Biochemist: Which surface of the CRISPR-associated endoribonuclease Cas2 does this antibody Fv cover?

The target: MRGKPLRYVICYDIPDDKRRIKVARCLDGYGDRVQFSVFEALIDNTLMERLAGELEELIDEAEDSVRIYPMCSSCAAKVRKLGVMQPGPEVGEEIVFIV

The starting design: VH: EVQLVQSGAEVKKPGESLKISCKGSGYTFTLSEIAWVRQMPGKGLEWMGMIDLFDSDTRYSPSFQGQVTISADKSITTAYLQWSSLKASDTAMYYCARVRPSKSSQYTYWGQGTLVTVSS VL: DIVMTQTPLSSPVTLGQPASISCRSSQSLVDSYGENLLSWLQQRPGQPPRLLIYKASKRASGVPDRFSGSGAGTDFTLKISRVEAEDVGVYYCMQVLQYPHTFGGGTKVEIK

The predicted pose of the binder on its target:
Amino acid sequence: MRGKPLRYVICYDIPDDKRRIKVARCLDGYGDRVQFSVFEALIDNTLMERLAGELEELIDEAEDSVRIYPMCSSCAAKVRKLGVMQPGPEVGEEIVFIV
Amino acid sequence: EVQLVQSGAEVKKPGESLKISCKGSGYTFTLSEIAWVRQMPGKGLEWMGMIDLFDSDTRYSPSFQGQVTISADKSITTAYLQWSSLKASDTAMYYCARVRPSKSSQYTYWGQGTLVTVSS
Amino acid sequence: DIVMTQTPLSSPVTLGQPASISCRSSQSLVDSYGENLLSWLQQRPGQPPRLLIYKASKRASGVPDRFSGSGAGTDFTLKISRVEAEDVGVYYCMQVLQYPHTFGGGTKVEIK
């Protein structure tokens, strides 16, 4: 059964430069970078399983780590952002931030 | 599912050119590294070289440097092995394999092989 | 280039009995993280190679537990605890520490 889209937070710690760049390129196809090693993606379960499979093919299980945190919609609405923020949304788009 | 599908068997004469292919599916091909491996009749495996499709980094075994060309076409997710002038000694089975970016679990996926026969 | 030497060249075995294949490298296969970057491949008659073991001792997905790898540095061993008819083929060690990747000469396992 296909689930509704969730917002996922994907964090990684990858020492190798080439592998790290490839992981980031893969994640660019699914979501947006919010910090150097942190992405957010709004995707359904089918796409999350596909993404997870692709990430498994790219990482070295001995050296690399990736964490994928699902957020419910109410939890995503409560995200608190401090400090320097990423560049704003593209002109004409609206993004809700919790301050 | 990851799958590597190679082009069909070839029968050629000495001096002819040839380009064989290895098409990747079931993953993001442009992030993959693809190696070519030769196996002459009744002999062992020989590493020929590889291409990293992300940045086009290409490496050759010294034994094959200048003897073959390894290339890729990212738009159709395909890697190639190419000869400008075949010799009878090029008669062999040629395999492609996916080389994972990780050093640890490389060569998990193999193509079915392409038999190349070079004879007059 | 790192030279890989396999012994024996041929290993005829009785069905249900163990087999042992040795691989020696011309230099250490230990990486900067302490891992031994040695793989074992199986090639059944008429088939492409198949990954059996990586990092000297770790079984690839779907590989039966009768296959085990051991060793470190320059000396490695593949063992088949109980040879079955489907295990007939040629086994190769392969170093993946540095380019060019290099294979051992192969060991043919056959039922006698």

Structural biologist: A basic helix bearing Lys18, Lys22 and Arg25, and a largely acidic stretch from Glu57 to Glu63. Numbering is sequential along each chain, and residues without a heavy-chain or light-chain label are the target's. All structures and outcomes here are computed, not measured.

Biochemist: What does light-chain E35R do in the first round?

Structural biologist: The glutamate has no stable contact. With arginine, computed binding goes up, making this the running best. It forms salt bridges with target Asp60 and Glu61 and rests against Ala62, while heavy-chain Lys103 pairs with Glu63. Positive charge probably suits this acidic loop.

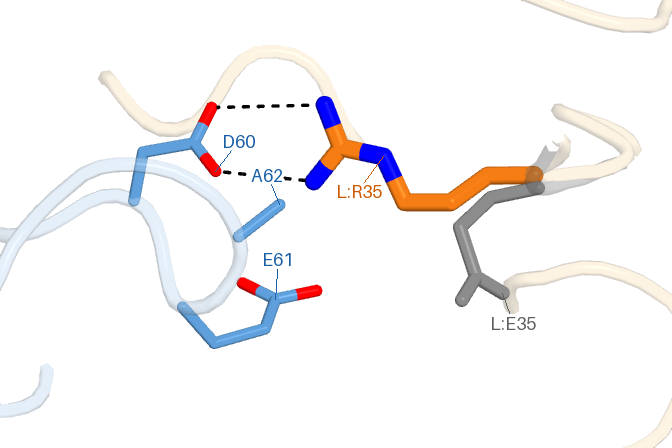
Light-chain E35R, old binder overlaid on the new pose, with the old side chain gray, the new orange, and target Asp60, Glu61 and Ala62 blue. In every panel, a dashed line is a polar contact in that particular model; the description keeps to bonds found in a majority of the models.

Biochemist: And heavy-chain L53A?

Structural biologist: The leucine makes no lasting contact. Computed binding holds about level, so leucine stays. Alanine makes none either, suggesting this side chain contributes little.

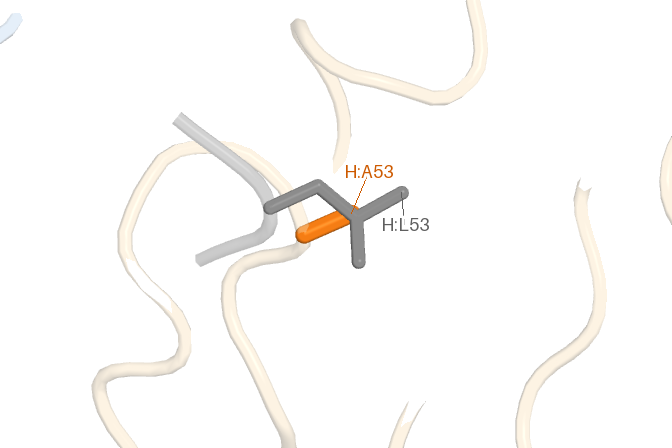
Heavy-chain L53A, with no target residue close enough to draw.

Biochemist: What about light-chain R35Y?

Structural biologist: The arginine engages target Asp60, Glu61 and Ala62. Computed binding goes down sharply, and the antibody cannot be placed reliably. Losing the charge is the likely cause, and arginine remains.

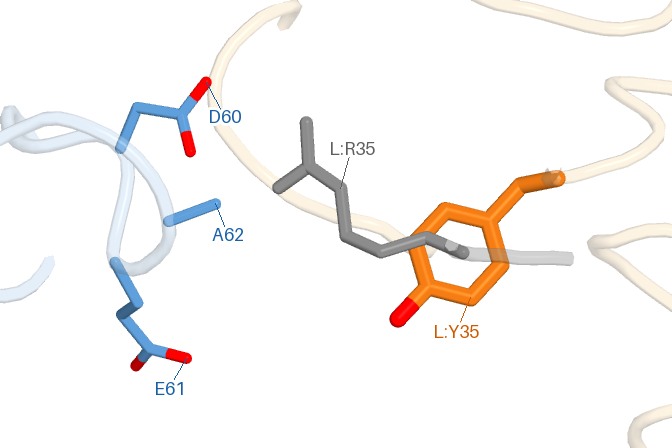
Light-chain R35Y beside target Asp60, Glu61 and Ala62.

Biochemist: How does heavy-chain E33L fare?

Structural biologist: The glutamate only grazes target Lys22. Computed binding goes up, and the change is kept. Leucine also just grazes Lys22, but heavy-chain Arg100, Ser102 and Ser104 gain hydrogen bonds to the acidic stretch, so the benefit may be indirect.

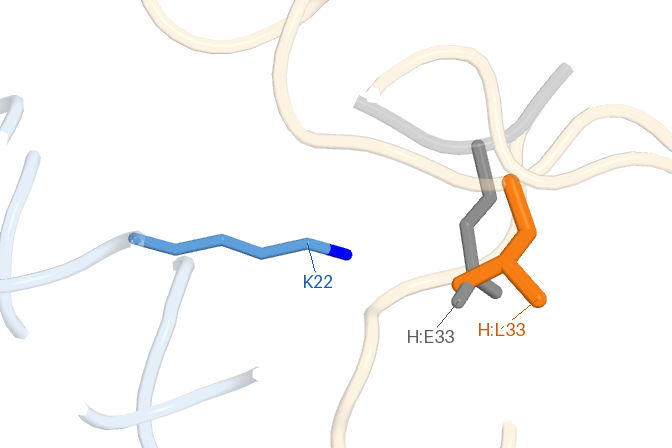
Heavy-chain E33L near target Lys22.

Biochemist: What happens with heavy-chain S104R?

Structural biologist: The serine hydrogen-bonds to target Glu61. Computed binding goes down steeply, so serine stays. Arginine finds no steady partner, and heavy-chain Arg100 and Pro101 lose contacts. Its bulk may displace the binder's loop.

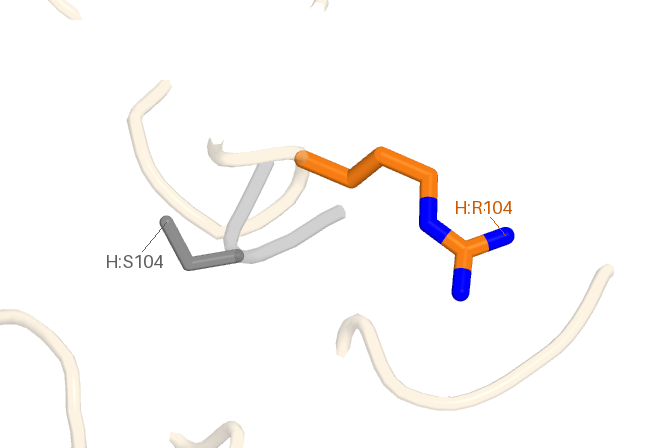
Heavy-chain S104R, with the old binder overlaid on the new pose.

Biochemist: And heavy-chain L31Q?

Structural biologist: The leucine lies against target Lys22 and Leu58, its backbone hydrogen-bonding to Lys22. Computed binding goes down, and the change is dropped. Glutamine keeps those contacts, so they don't explain it; perhaps the site prefers a nonpolar group.

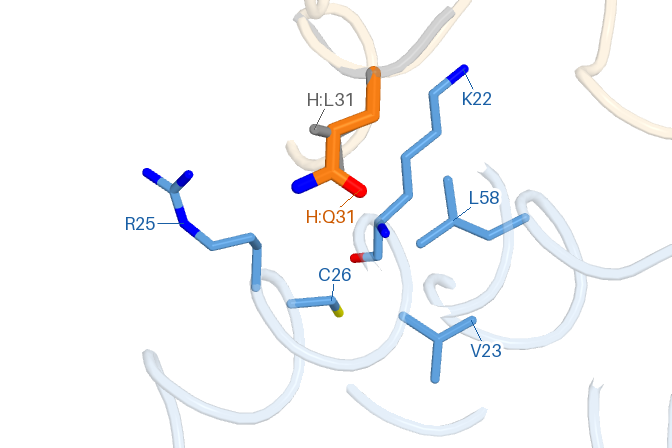
Heavy-chain L31Q among target Lys22, Arg25, Cys26 and Leu58.

Biochemist: What comes of heavy-chain K103I?

Structural biologist: The lysine pairs with target Glu63, and its backbone bonds to Asp60. Computed binding goes down, so lysine remains. Isoleucine merely leans on Asp60, and the missing salt bridge and hydrogen bonds probably account for the decline.

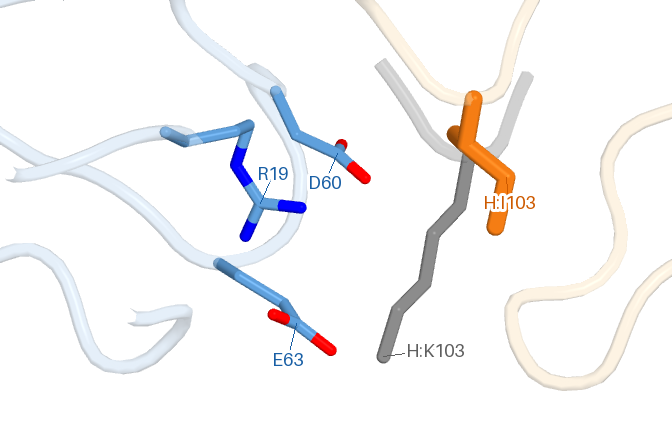
Heavy-chain K103I with target Arg19, Asp60 and Glu63.

Biochemist: How about heavy-chain D52R?

Structural biologist: The aspartate forms salt bridges with target Lys18 and Lys22. Computed binding goes down a long way, with no dependable pose. Arginine presumably repels those lysines, and aspartate is retained.

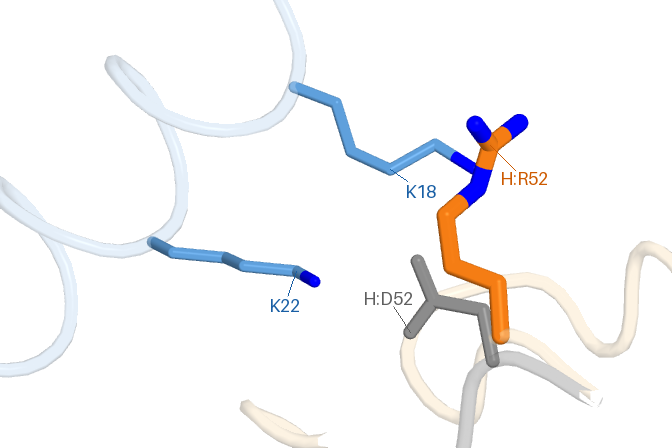
Heavy-chain D52R, overlaid on the earlier pose, near target Lys18 and Lys22.

Biochemist: What do heavy-chain S102F and light-chain R35M do together?

Structural biologist: The serine hydrogen-bonds to target Asp60 and Glu61, and the arginine pairs with both. Computed binding goes down sharply, and neither change survives. The pose is uncertain. Nonpolar groups probably suit this acidic loop poorly, though the blame can't be divided.

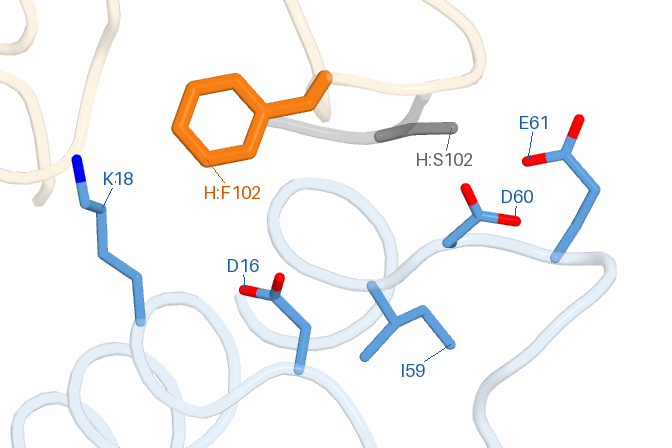
Heavy-chain S102F, overlaid on the earlier pose, near target Ile59, Asp60 and Glu61.

Biochemist: And heavy-chain D55W?

Structural biologist: The aspartate makes a salt bridge with target Lys18. Computed binding goes down greatly, leaving the running best unchanged. No trustworthy pose emerges; lost charge and added bulk could both matter.

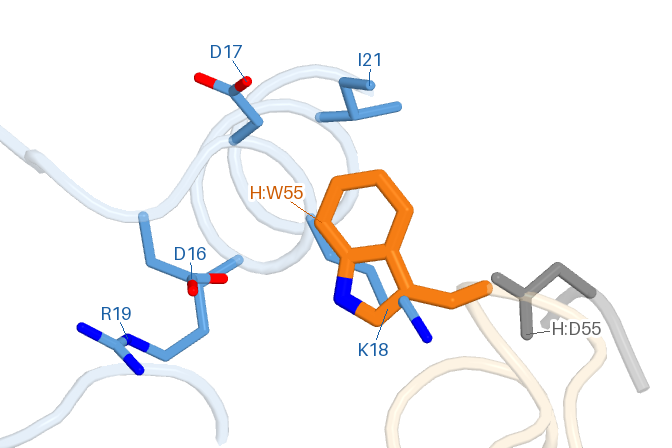
Heavy-chain D55W, overlaid on the earlier pose, near target Asp17, Lys18 and Ile21.

Biochemist: What does heavy-chain S104L give?

Structural biologist: It replaces the serine bonded to target Glu61. Computed binding goes down, so serine stays. Leucine makes no stable contact, and heavy-chain Ser102 and Lys103 lose hydrogen bonds. As with arginine, a larger side chain seems to unsettle the loop.

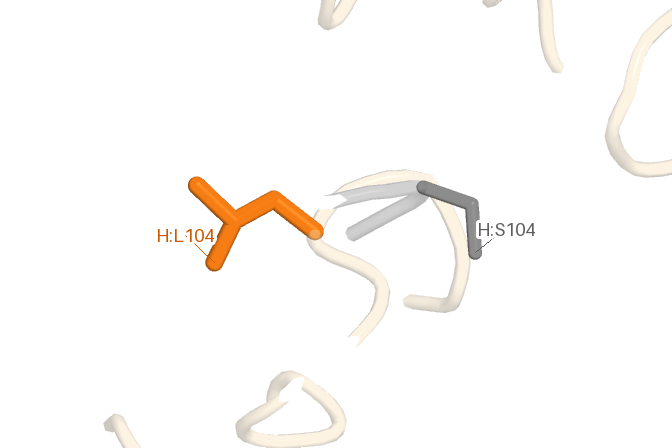
Heavy-chain S104L, with the old binder overlaid on the new pose.

Biochemist: How does the round with heavy-chain T30E and S32F go?

Structural biologist: Neither original residue touches the target steadily. Computed binding goes up substantially, and both changes join the running best. Phenylalanine settles against target Glu57 and Leu58, glutamate brushes Arg25, and heavy-chain Leu31 reaches Arg25 and Cys26, although heavy-chain Ser102 and Ser104 release Glu61. Added packing plausibly helps, but neither change is tested alone.

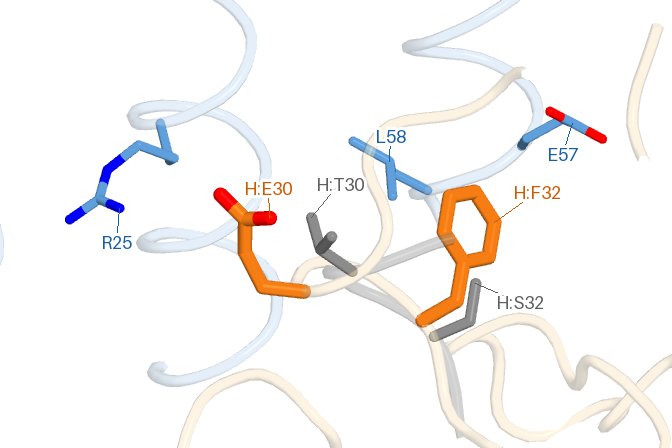
Heavy-chain T30E and S32F with target Arg25, Glu57 and Leu58.

Biochemist: What about heavy-chain L31K?

Structural biologist: The leucine now nestles among target Lys22, Arg25, Cys26 and Leu58. Computed binding goes down steeply, and leucine is kept. Lysine loses Arg25 while touching the others; its charge is probably unwelcome on this basic helix.

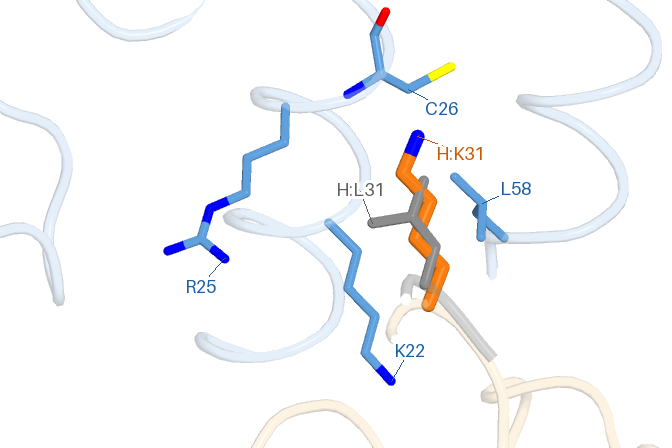
Heavy-chain L31K among target Lys22, Arg25, Cys26 and Leu58.

Biochemist: And heavy-chain F54W with light-chain R35Q?

Structural biologist: The phenylalanine rests on target Ile21 and Lys22; the arginine pairs with Asp60 and touches Ala62. Computed binding goes down, so both changes are discarded. Tryptophan adds contact with Arg25, while glutamine keeps only Ala62. The lost salt bridge may be responsible, but this round can't separate the effects.

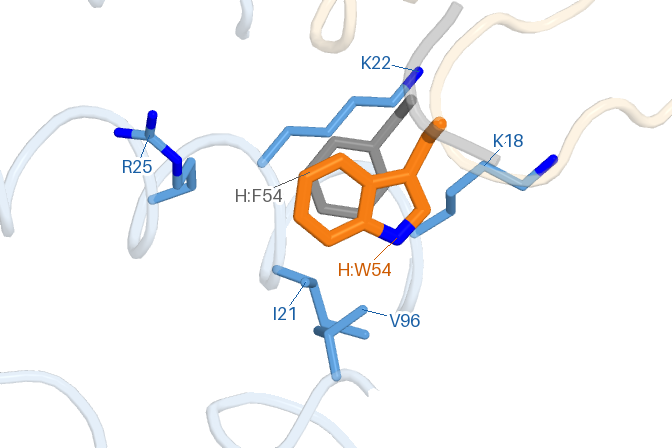
Heavy-chain F54W beside target Lys18, Ile21, Lys22 and Arg25.

Biochemist: What happens with heavy-chain F54L?

Structural biologist: Again the ring starts on target Ile21 and Lys22. Computed binding goes up, giving a new running best. Leucine keeps those contacts and adds Lys18 and Arg25, perhaps because it fits the helix more closely than a flat ring.

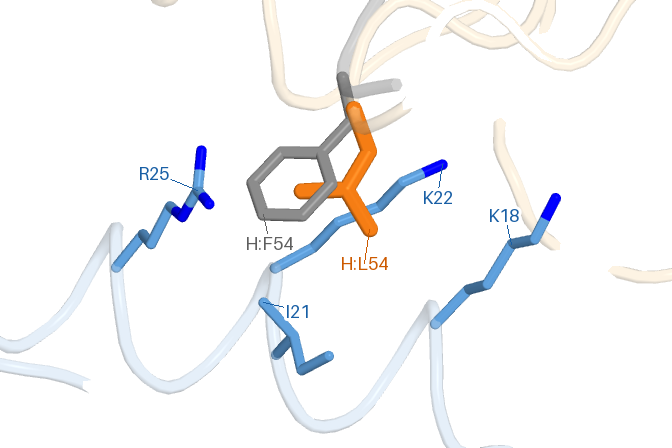
Heavy-chain F54L beside target Lys18, Ile21, Lys22 and Arg25.

Biochemist: How does heavy-chain Q106V fare?

Structural biologist: The glutamine has no regular target partner. Computed binding is essentially unchanged, so glutamine stays. Valine has none either. Heavy-chain Arg100 trades hydrogen bonds to the target backbone for a salt bridge with Glu57, possibly an even exchange.

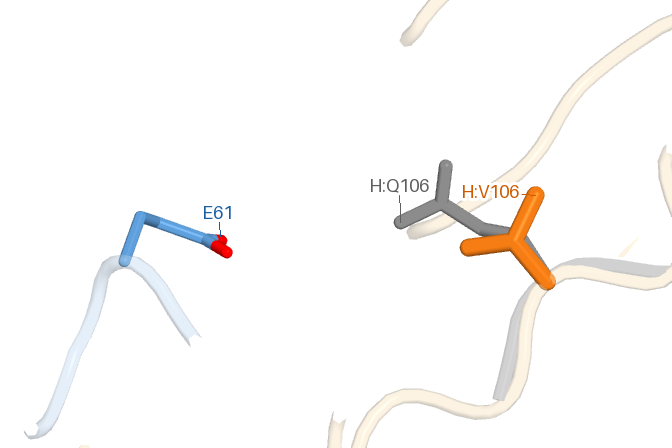
Heavy-chain Q106V near target Glu61.

Biochemist: And heavy-chain L31I?

Structural biologist: The leucine contacts target Lys22, Arg25, Cys26 and Leu58. Computed binding goes down sharply, and leucine remains. Isoleucine reaches only Lys22 and Leu58. It branches nearer the backbone, suggesting that shape matters here as well as nonpolar character.

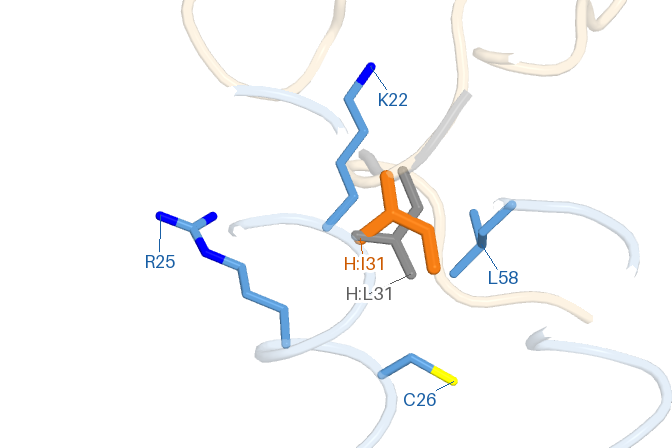
Heavy-chain L31I among target Lys22, Arg25, Cys26 and Leu58.

Biochemist: Which design is best overall?

Structural biologist: The one carrying light-chain E35R and heavy-chain T30E, S32F, E33L and F54L. Its predicted binding is far better than the starting design's, and its interface is modelled with confidence.

Its sequence: VH: EVQLVQSGAEVKKPGESLKISCKGSGYTFELFLIAWVRQMPGKGLEWMGMIDLLDSDTRYSPSFQGQVTISADKSITTAYLQWSSLKASDTAMYYCARVRPSKSSQYTYWGQGTLVTVSS VL: DIVMTQTPLSSPVTLGQPASISCRSSQSLVDSYGRNLLSWLQQRPGQPPRLLIYKASKRASGVPDRFSGSGAGTDFTLKISRVEAEDVGVYYCMQVLQYPHTFGGGTKVEIK

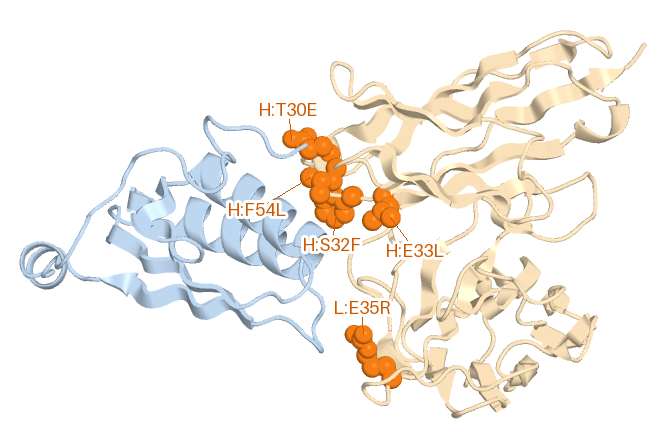
The whole final complex, target pale blue and binder pale orange, with side chains that differ from the start as orange spheres.

Biochemist: So what does this target want from a binder?

Structural biologist: The predictions favor complementary charges on both sides of the site. Heavy-chain Asp52, Asp55 and Asp57 gather around target Lys18, with heavy-chain Asp52 also holding Lys22. Along the target's acidic stretch, heavy-chain Arg98 meets Glu57, light-chain Arg35 meets Asp60, light-chain Lys55 meets Glu61, and heavy-chain Lys103 meets Glu63. Heavy-chain Arg100 and Ser102 and light-chain Tyr33 add hydrogen bonds.

Against the helices, they favor well-fitted nonpolar side chains: heavy-chain Leu31, Leu54 and Pro101, along with heavy-chain Phe32, whose support comes from a paired change. Leucine is also preferred to glutamate at heavy-chain position 33, despite little direct contact.

They disfavor reversing or removing the paired charges tested, enlarging heavy-chain Ser104, and replacing heavy-chain Leu31 with a polar, positive or differently branched side chain.